# Shaping a nanobody against a PTS EIIA domain

A surface that mixes hydrocarbon with charge poses a chemical problem: a binder must cover the greasy patches without stranding nearby polar groups, which need water or a new partner. The target here, a PTS EIIA type-2 domain-containing protein from Thermodesulfobacteriota, offered such a site, largely helical, with leucines and alanines among lysines and arginines. The binder was a 123-residue nanobody. All structures were predicted, and every outcome was computed from them rather than measured.

Target sequence: MKIRDLLLENCFFVDINVKDKWHFFKEIAECIAKEINLPAEKIEKALVERERLGTTAVGGGIAIPHSRLEGLEKIVIAVALSRQGFYFESLDKKPVHLVFVVLAPENESSLYLKTLAQLARILKQEDIKKRLINAQNIQEFKEVLAEVDREY

Starting nanobody: QVQLQESGGGLVQAGGSLRLSCTTSGLIDGIDVMSWFRQAPGEEREFVGAIVLLYGFTDYADSVKGRFTISRDNAKNTFYLQMNSLKTEDTAVYYCAALAIEPGGIGSPIVYWGQGTQVTVSS

Co-folded model of the target and the binder:
């Protein structure tokens, strides 16, 4: 399993324009719903309920919203970039520029946490993080990711 | 080698609380996830909950959501399972586990297990 294999390529946003994280969840859920053929309201609700437990903004311009989702067959990742950044209630009080939305099947026990941990390892690398934030399209994004995206 | 030691198990009445500790020692660099599992007699080992260490993200089995909380003390290489509102169904041996996705920077994923601590919930 590699992070690249989980990307929903038709839900890659090069420069999303949203008011805040709640509008972001609505926008991203509508896109993801088309890709996995599940109701957008269900996806949005799952992400919102998880976010209420505490922000998934991890600082340094990054957020990793994540939730289990009933009816999902495999782990999927949607990516959004924002040039201006938007408010995500990050503890460092800075706007978020790169979002990885991770959804996992309800019955997926260990692979879900391994996926979140692999993202964390990749995003700890500052040079990679900066290059991902500055990617101009999905192909450039995937090329940067491929430099560090290892089997897990 | 990472070594894990659980502590804090024991006998508790239903409705009570218990706090388990997992202390890590050895070469702990590169640990990505700390987890709790449990195993009741005659059953398979069951996921309880986990924390992704870098960002503190947690996930819990449905059977324990709202009752169990994972936390950590970065300074002591210790992570905790706070168990509240305990039920007789929570009786099990509890294991902590550590996942390294890339041990030593190039290895394949490895899971390290503790030896377990008994939790018994009486009615």
């Amino acid at each position: 399993m590699k992070i690249r294999d989980l990307l929903l390529e038709n839900c890659f946003f090069v420069d999303i324009n949203v008011k805040d994280k709640w509008h972001f969840f609505k926008e991203i859920a509508e896109c993801i719903a088309k890709e996995i053929n599940l109701p957008a309201e269900k996806i949005e609700k799952a992400l919102v309920e998880r976010e209420r437990l505490g922000t998934t903004a991890v600082g340094g311009g990054i957020a990793i919203p994540h939730s289990r989702l009933e009816g999902l067959e495999k782990i999927v990742i949607a990516v959004a970039l924002s040039r201006q950044g938007f408010y995500f209630e990050s503890l460092d009080k800075k706007p978020v520029h790169l979002v990885f939305v991770v959804l996992a099947p309800e019955n997926e026990s260990s692979l879900y946490l391994k996926t979140l941990a692999q993202l964390a390892r990749i995003l700890k690398q500052e040079d990679i993080k900066k290059r991902l934030i500055n990617a101009q399209n999905i192909q450039e994004f995937k090329e940067v990711l491929a430099e560090v995206d290892r089997e897990y | 080698q990472v070594q894990l030691q659980e502590s804090g198990g024991g006998l508790v009445q239903a409705g009570g609380s218990l706090r388990l500790s997992c202390t890590t020692s050895g070469l702990i660099d590169g640990i990505d996830v700390m987890s709790w599992f449990r195993q009741a007699p005659g059953e398979e080992r069951e996921f309880v909950g986990a924390i992704v260490l870098l960002y503190g993200f947690t996930d819990y089995a449905d059977s324990v959501k709202g009752r169990f909380t994972i936390s950590r003390d970065n300074a002591k290489n210790t992570f905790y399972l706070q168990m509240n509102s305990l039920k007789t169904e929570d009786t099990a041996v509890y294991y902590c586990a550590a996942l390294a996705i890339e041990p030593g920077g190039i290895g394949s994923p490895i899971v390290y297990w503790g030896q377990g601590t008994q939790v018994t919930v009486s009615s």

Positions were numbered sequentially along each chain, not by an antibody scheme. At the start, the nanobody's CDR2 and neighboring framework covered target residues including V58, I64, L113, L116 and A120. Each trial mutated the incumbent, meaning the best design so far.

Trial 1. With A to I at position 50 (CDR2) and I to D at position 101 (CDR3), predicted affinity fell sharply. A50 had rested against the target's L113, while I101 had only grazed K114, A117, Q118 and R121. The variant had no reliable pose. Crowding at position 50 was one possible cause, but the two mutations could not be separated.

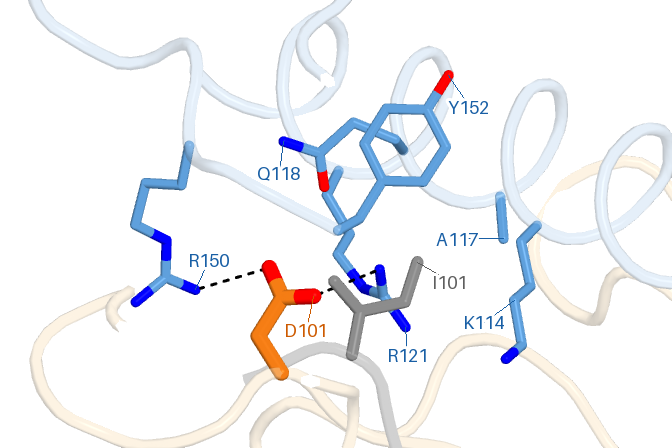
I to D at position 101 near target K114, A117, Q118 and R121, with the old side chain gray, the new one orange and the target's residues blue. Here and below, any dashes link polar atoms that lie close in one sampled model; some don't hold up in repeat predictions, and the text doesn't count them.

Trial 2. P to G at position 103, in CDR3, brought a predicted gain and became the incumbent. Neither residue touched the target consistently, so contacts did not explain the result. Removing proline's ring may have let the loop take a more suitable shape.

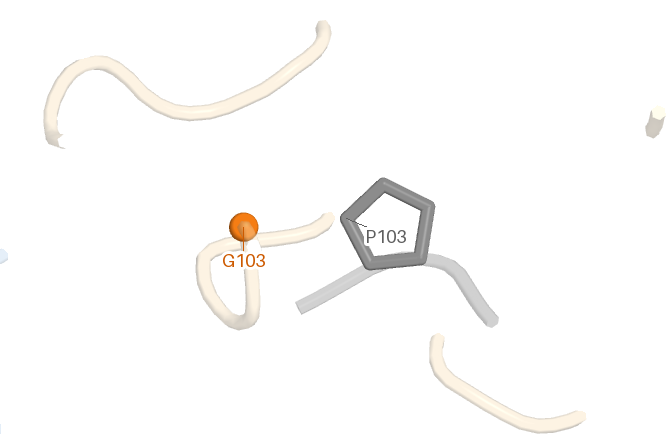
P to G at position 103, with no target residue close enough to draw.

Trial 3. D to E at position 32 (CDR1), together with A to I at position 50, produced a large predicted loss. In the incumbent, D32 formed a salt bridge with the target's R121. Glutamate kept the charge but lengthened the reach, and isoleucine again added bulk beside the target's L113. No dependable pose emerged, and either mutation could have been responsible.

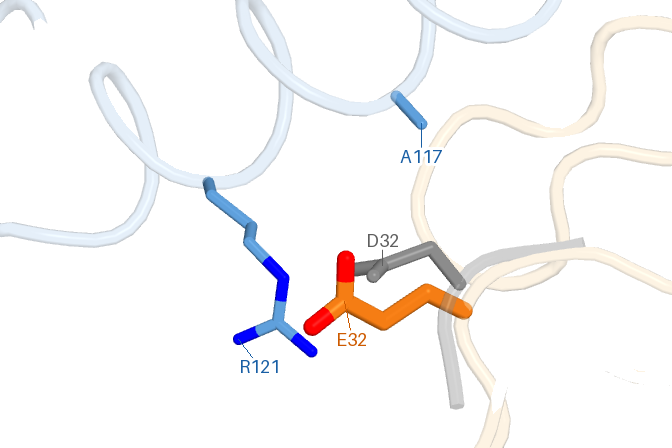
D to E at position 32, overlaid near target A117 and R121.

Trial 4. After D to K at position 32 and L to F at position 54 (CDR2), predicted affinity was far lower. L54 had lain against the target's A120 and K124. Lysine could have repelled R121, D32's former partner, and phenylalanine might have been too bulky, but the uncertain pose left both ideas unconfirmed.

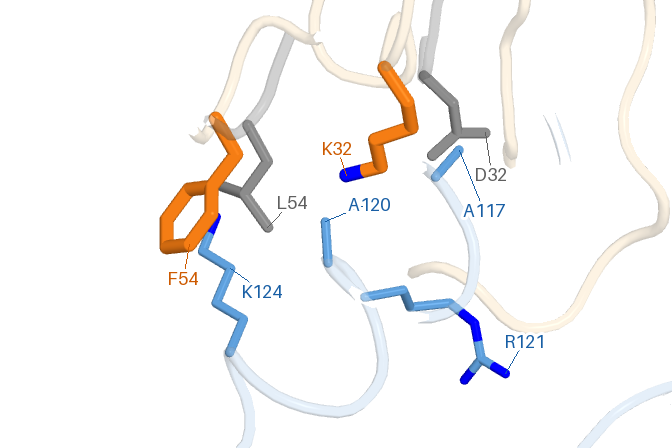
L to F at position 54 and D to K at position 32, near target A117, A120, R121 and K124.

Trial 5. The pair I to R at position 31 (CDR1) and F to N at position 57 (CDR2) lowered predicted affinity greatly. I31 had merely brushed the target's R121, whereas F57 had covered V58, I64 and H66. The variant could not be placed with confidence. Losing the aromatic cover and adding positive charge near R121 were both plausible costs.

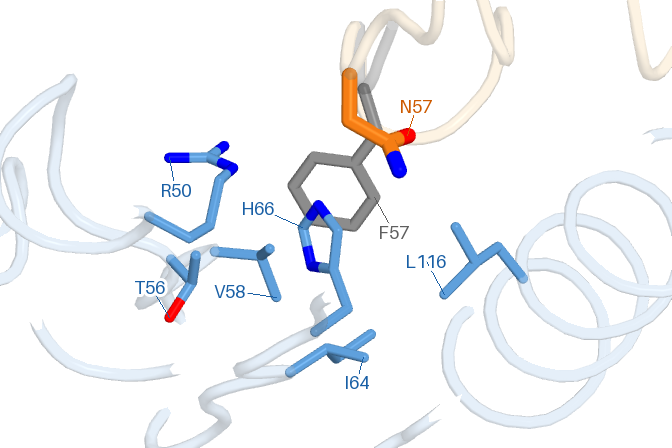
F to N at position 57, overlaid near target V58, I64, H66 and L116.

Trial 6. V to I at position 33 (CDR1) and I to L at position 106 (CDR3) gave a large predicted gain, and both were carried forward. V33 had scarcely reached the target's L113 and A117; I33 packed against both and against K114. Where I106 had lacked steady contacts, L106 nestled among the target's M1, I3, L6, L111, K114 and Q118, its backbone hydrogen-bonding to M1 and K114.

The binder's L99 lost contact with K114, but backbone hydrogen bonds appeared from I101 to the target's R121 and from G103 and G104 to Q118. Leucine's different branching may have helped seat the loop, although neither mutation was tested alone.

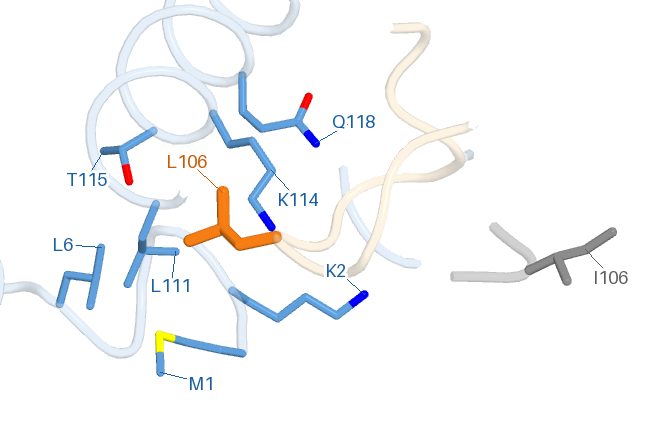
I to L at position 106, overlaid near target M1, L6, L111, K114 and Q118.

Trial 7. On D to N at position 32, predicted affinity fell steeply. The salt bridge to the target's R121 gave way to glancing contact with A117 and R121, and the binder's G103 and G105 lost their backbone hydrogen bonds to Q118. Because asparagine is nearly aspartate's size, this pointed to charge. The earlier glutamate variant, with its second mutation, left open whether length also mattered.

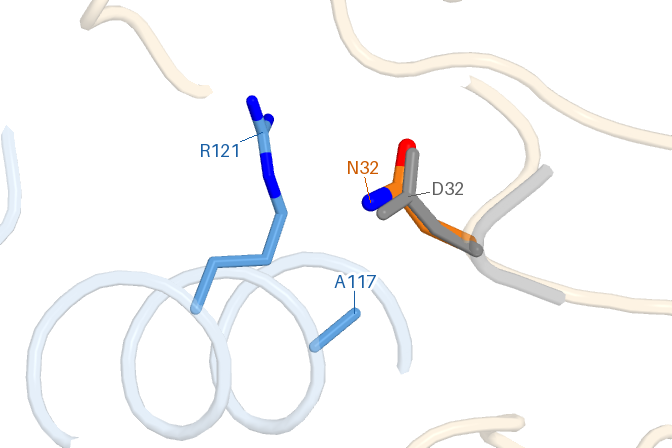
D to N at position 32, near target A117 and R121.

Trial 8. S to D at position 108, in CDR3, left predicted affinity about the same, and the incumbent stayed. Both residues only skimmed the target's K114. Placing an acid near a lysine did not by itself create a salt bridge.

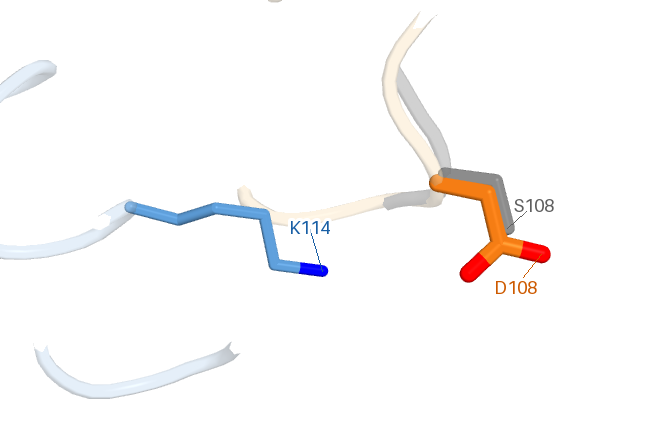
S to D at position 108, near target K114.

Trial 9. For Y to F at position 55, in CDR2, predicted affinity was essentially unchanged, and tyrosine was retained. Both rings lay against the target's V58, I64 and A120, suggesting that the hydroxyl added little on this nonpolar patch.

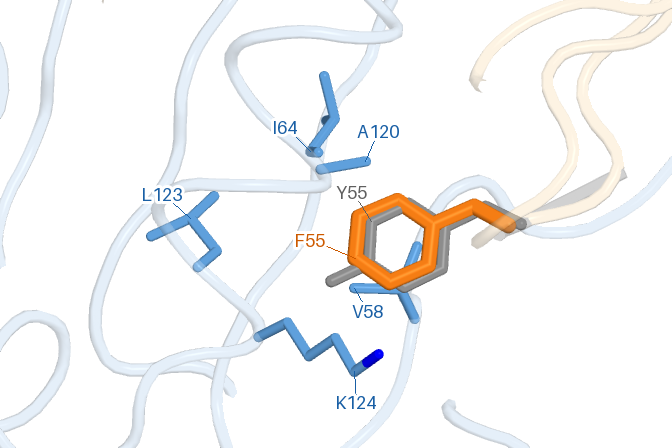
Y to F at position 55, near target V58, I64 and A120.

Trial 10. Y to G at position 55 with G to D at position 105 (CDR3) caused a large predicted loss. G55 kept only faint contact with the target's V58. D105 brushed M1 and K2, and the backbone hydrogen bonds from binder positions 103 to 105 to the target's Q118 vanished. New contacts, including backbone bonds from G30 to R121 and G103 to K2, apparently could not offset the disruption in two loops.

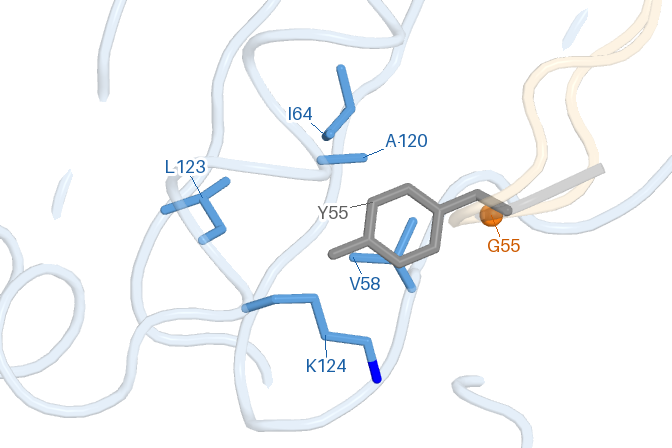
Y to G at position 55, near target V58, I64 and A120.

Trial 11. F to S at position 57 sent predicted affinity far lower. The ring had spanned the target's V58, I64, H66 and L116, and without it no convincing pose was found. This single mutation supported the inference from the asparagine variant that a small polar side chain could not replace that cover.

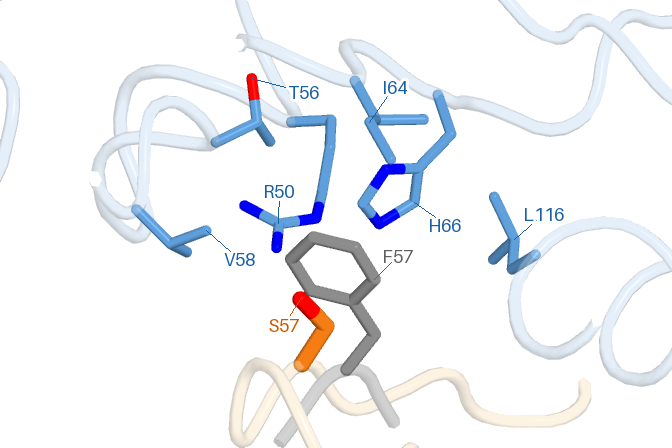
F to S at position 57, near target V58, I64, H66 and L116.

Trial 12. Combining D to I at position 59 (CDR2) with G to K at position 103 made little difference to predicted affinity, and neither was kept. I59 gave up the salt bridge with the target's R68 but added L116 to its packing against Y112 and L113. K103 found no steady partner. CDR3 lost backbone bonds to Q118 and R121, while the binder's G30, L99 and I101 gained contacts. These changes may have cancelled.

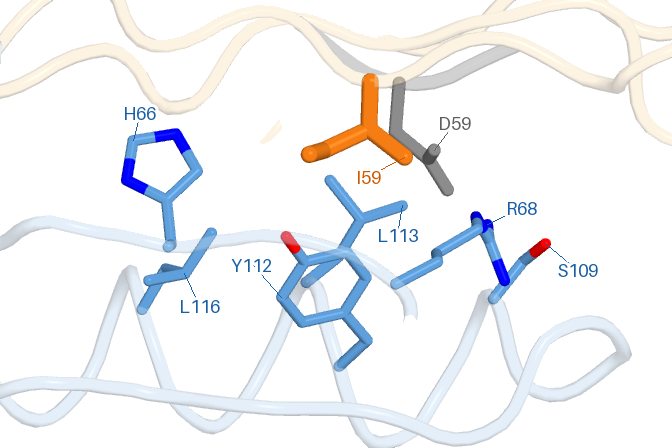
D to I at position 59, near target R68, Y112, L113 and L116.

Trial 13. When A to I at position 50 accompanied I to T at position 101, predicted affinity fell a long way. I101 had been packing against the target's K114, A117 and R121, so threonine offered less hydrocarbon there. Like both earlier I50 variants, this one lacked a trustworthy pose, which suggested, without proving, that there was little room beside the target's L113.

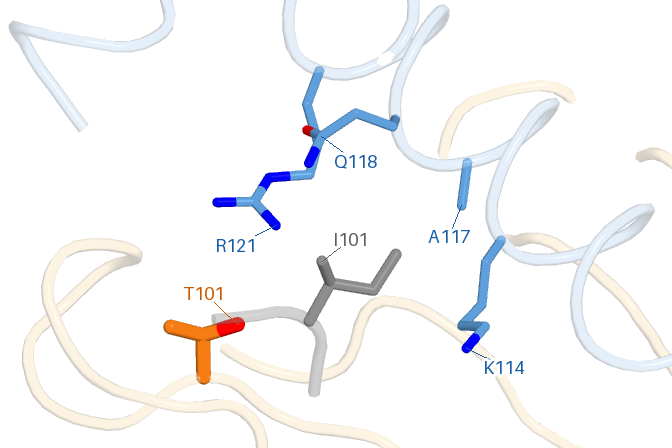
I to T at position 101, overlaid near target K114, A117, Q118 and R121.

Trial 14. Y to P at position 55 resulted in a large predicted loss. Of the target's V58, I64 and A120, proline retained only V58. The binder's L54 also left A120, although F57 gained T56. Proline's constrained backbone probably distorted CDR2, uncovering A120.

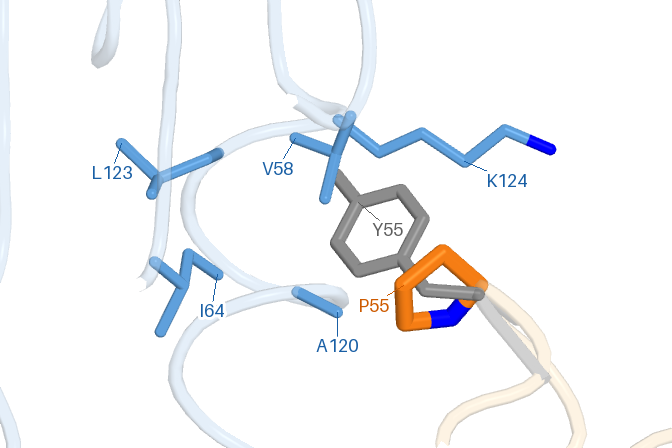
Y to P at position 55, near target V58, I64 and A120.

Trial 15. With F to Y at position 57 and I to L at position 101, predicted affinity was much lower. Y57 kept the target's H66 and L116 but lost V58 and I64. L101 traded R121, including the backbone bond, for packing on Q118. A hydroxyl may have suited the nonpolar patch poorly, but the loss could have come from either mutation.

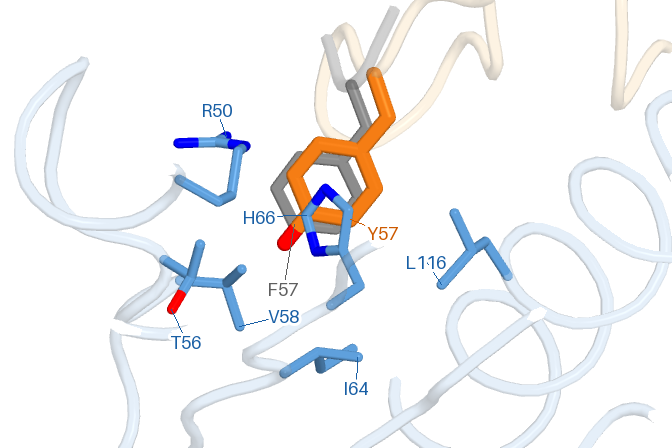
F to Y at position 57, near target V58, I64, H66 and L116.

Trial 16. Y to V at position 55 and G to S at position 104 (CDR3) raised predicted affinity, making this the incumbent. V55 lost the target's I64 but, unlike glycine or proline, still covered both V58 and A120. S104 preserved the backbone bond to Q118, added hydrogen bonds to K2 and D149, and packed against D149 and Y152. The binder's F57 also gained T56, and I101 gained Q118. Serine's new bonds offered an appealing explanation, though its contribution was not isolated.

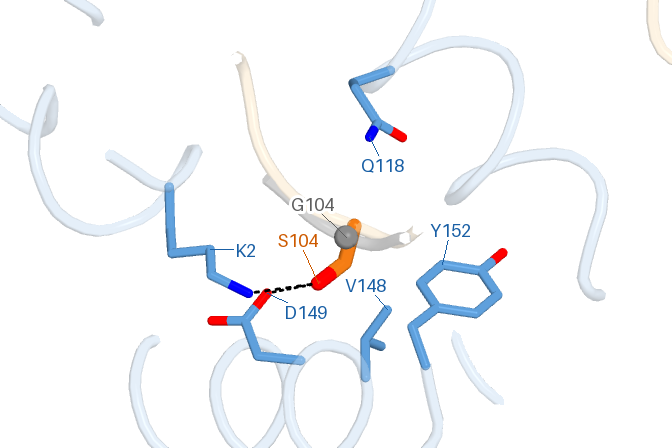
G to S at position 104, near target K2, Q118, D149 and Y152.

Trial 17. G to D at position 105, this time alone, led to a predicted loss. D105 only grazed the target's M1 and K2, and binder positions 104 and 105 lost their backbone bonds to Q118, while P109 gained contact with K114. As in trial 10, the loop seemed to need glycine's compactness or flexibility to engage Q118.

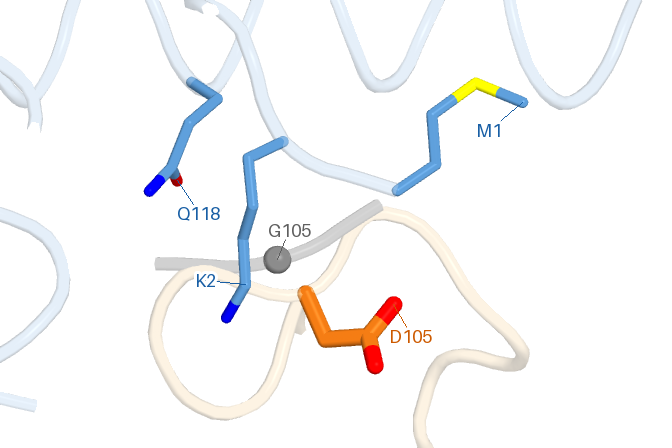
G to D at position 105, near target M1, K2 and Q118.

The best design came from trial 16, with a confidently modelled interface and far higher predicted affinity than the start. It carried I33, V55, G103, S104 and L106.

Final nanobody: QVQLQESGGGLVQAGGSLRLSCTTSGLIDGIDIMSWFRQAPGEEREFVGAIVLLVGFTDYADSVKGRFTISRDNAKNTFYLQMNSLKTEDTAVYYCAALAIEGSGLGSPIVYWGQGTQVTVSS

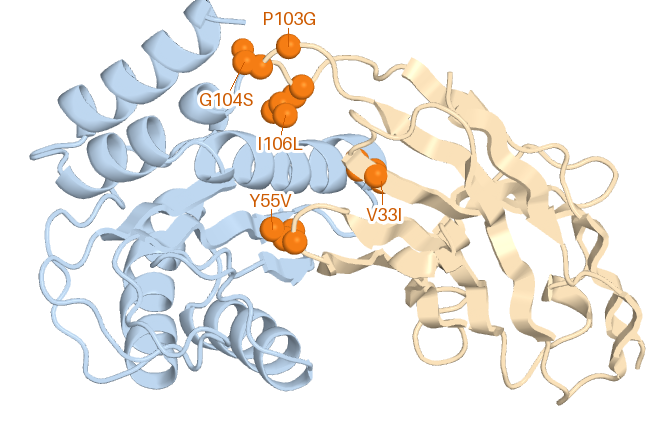
The final complex, with the target pale blue, the binder pale orange and side chains that differ from the start as orange spheres.

For this target, the predictions favored nonpolar cover with precisely placed polar partners. They favored the binder's F57 over the target's V58, I64 and H66, a hydrophobic side chain at position 55 reaching V58 and A120, and D32 paired with R121. The best design also kept the binder's small A50 against L113, L54 against A120 and K124, and I101 against K114 and Q118, although these were never varied alone.

Within their respective pairs, the predictions favored I33 on the target's L113, K114 and A117, L106 near M1 and L111, and S104 bonding to K2 and D149. Glycines at binder positions 103 and 105 suited backbone bonding to the target's Q118. The predictions argued against neutralizing position 32, a small polar residue at 57, proline at 55 and aspartate at 105, and less conclusively against added bulk at 50.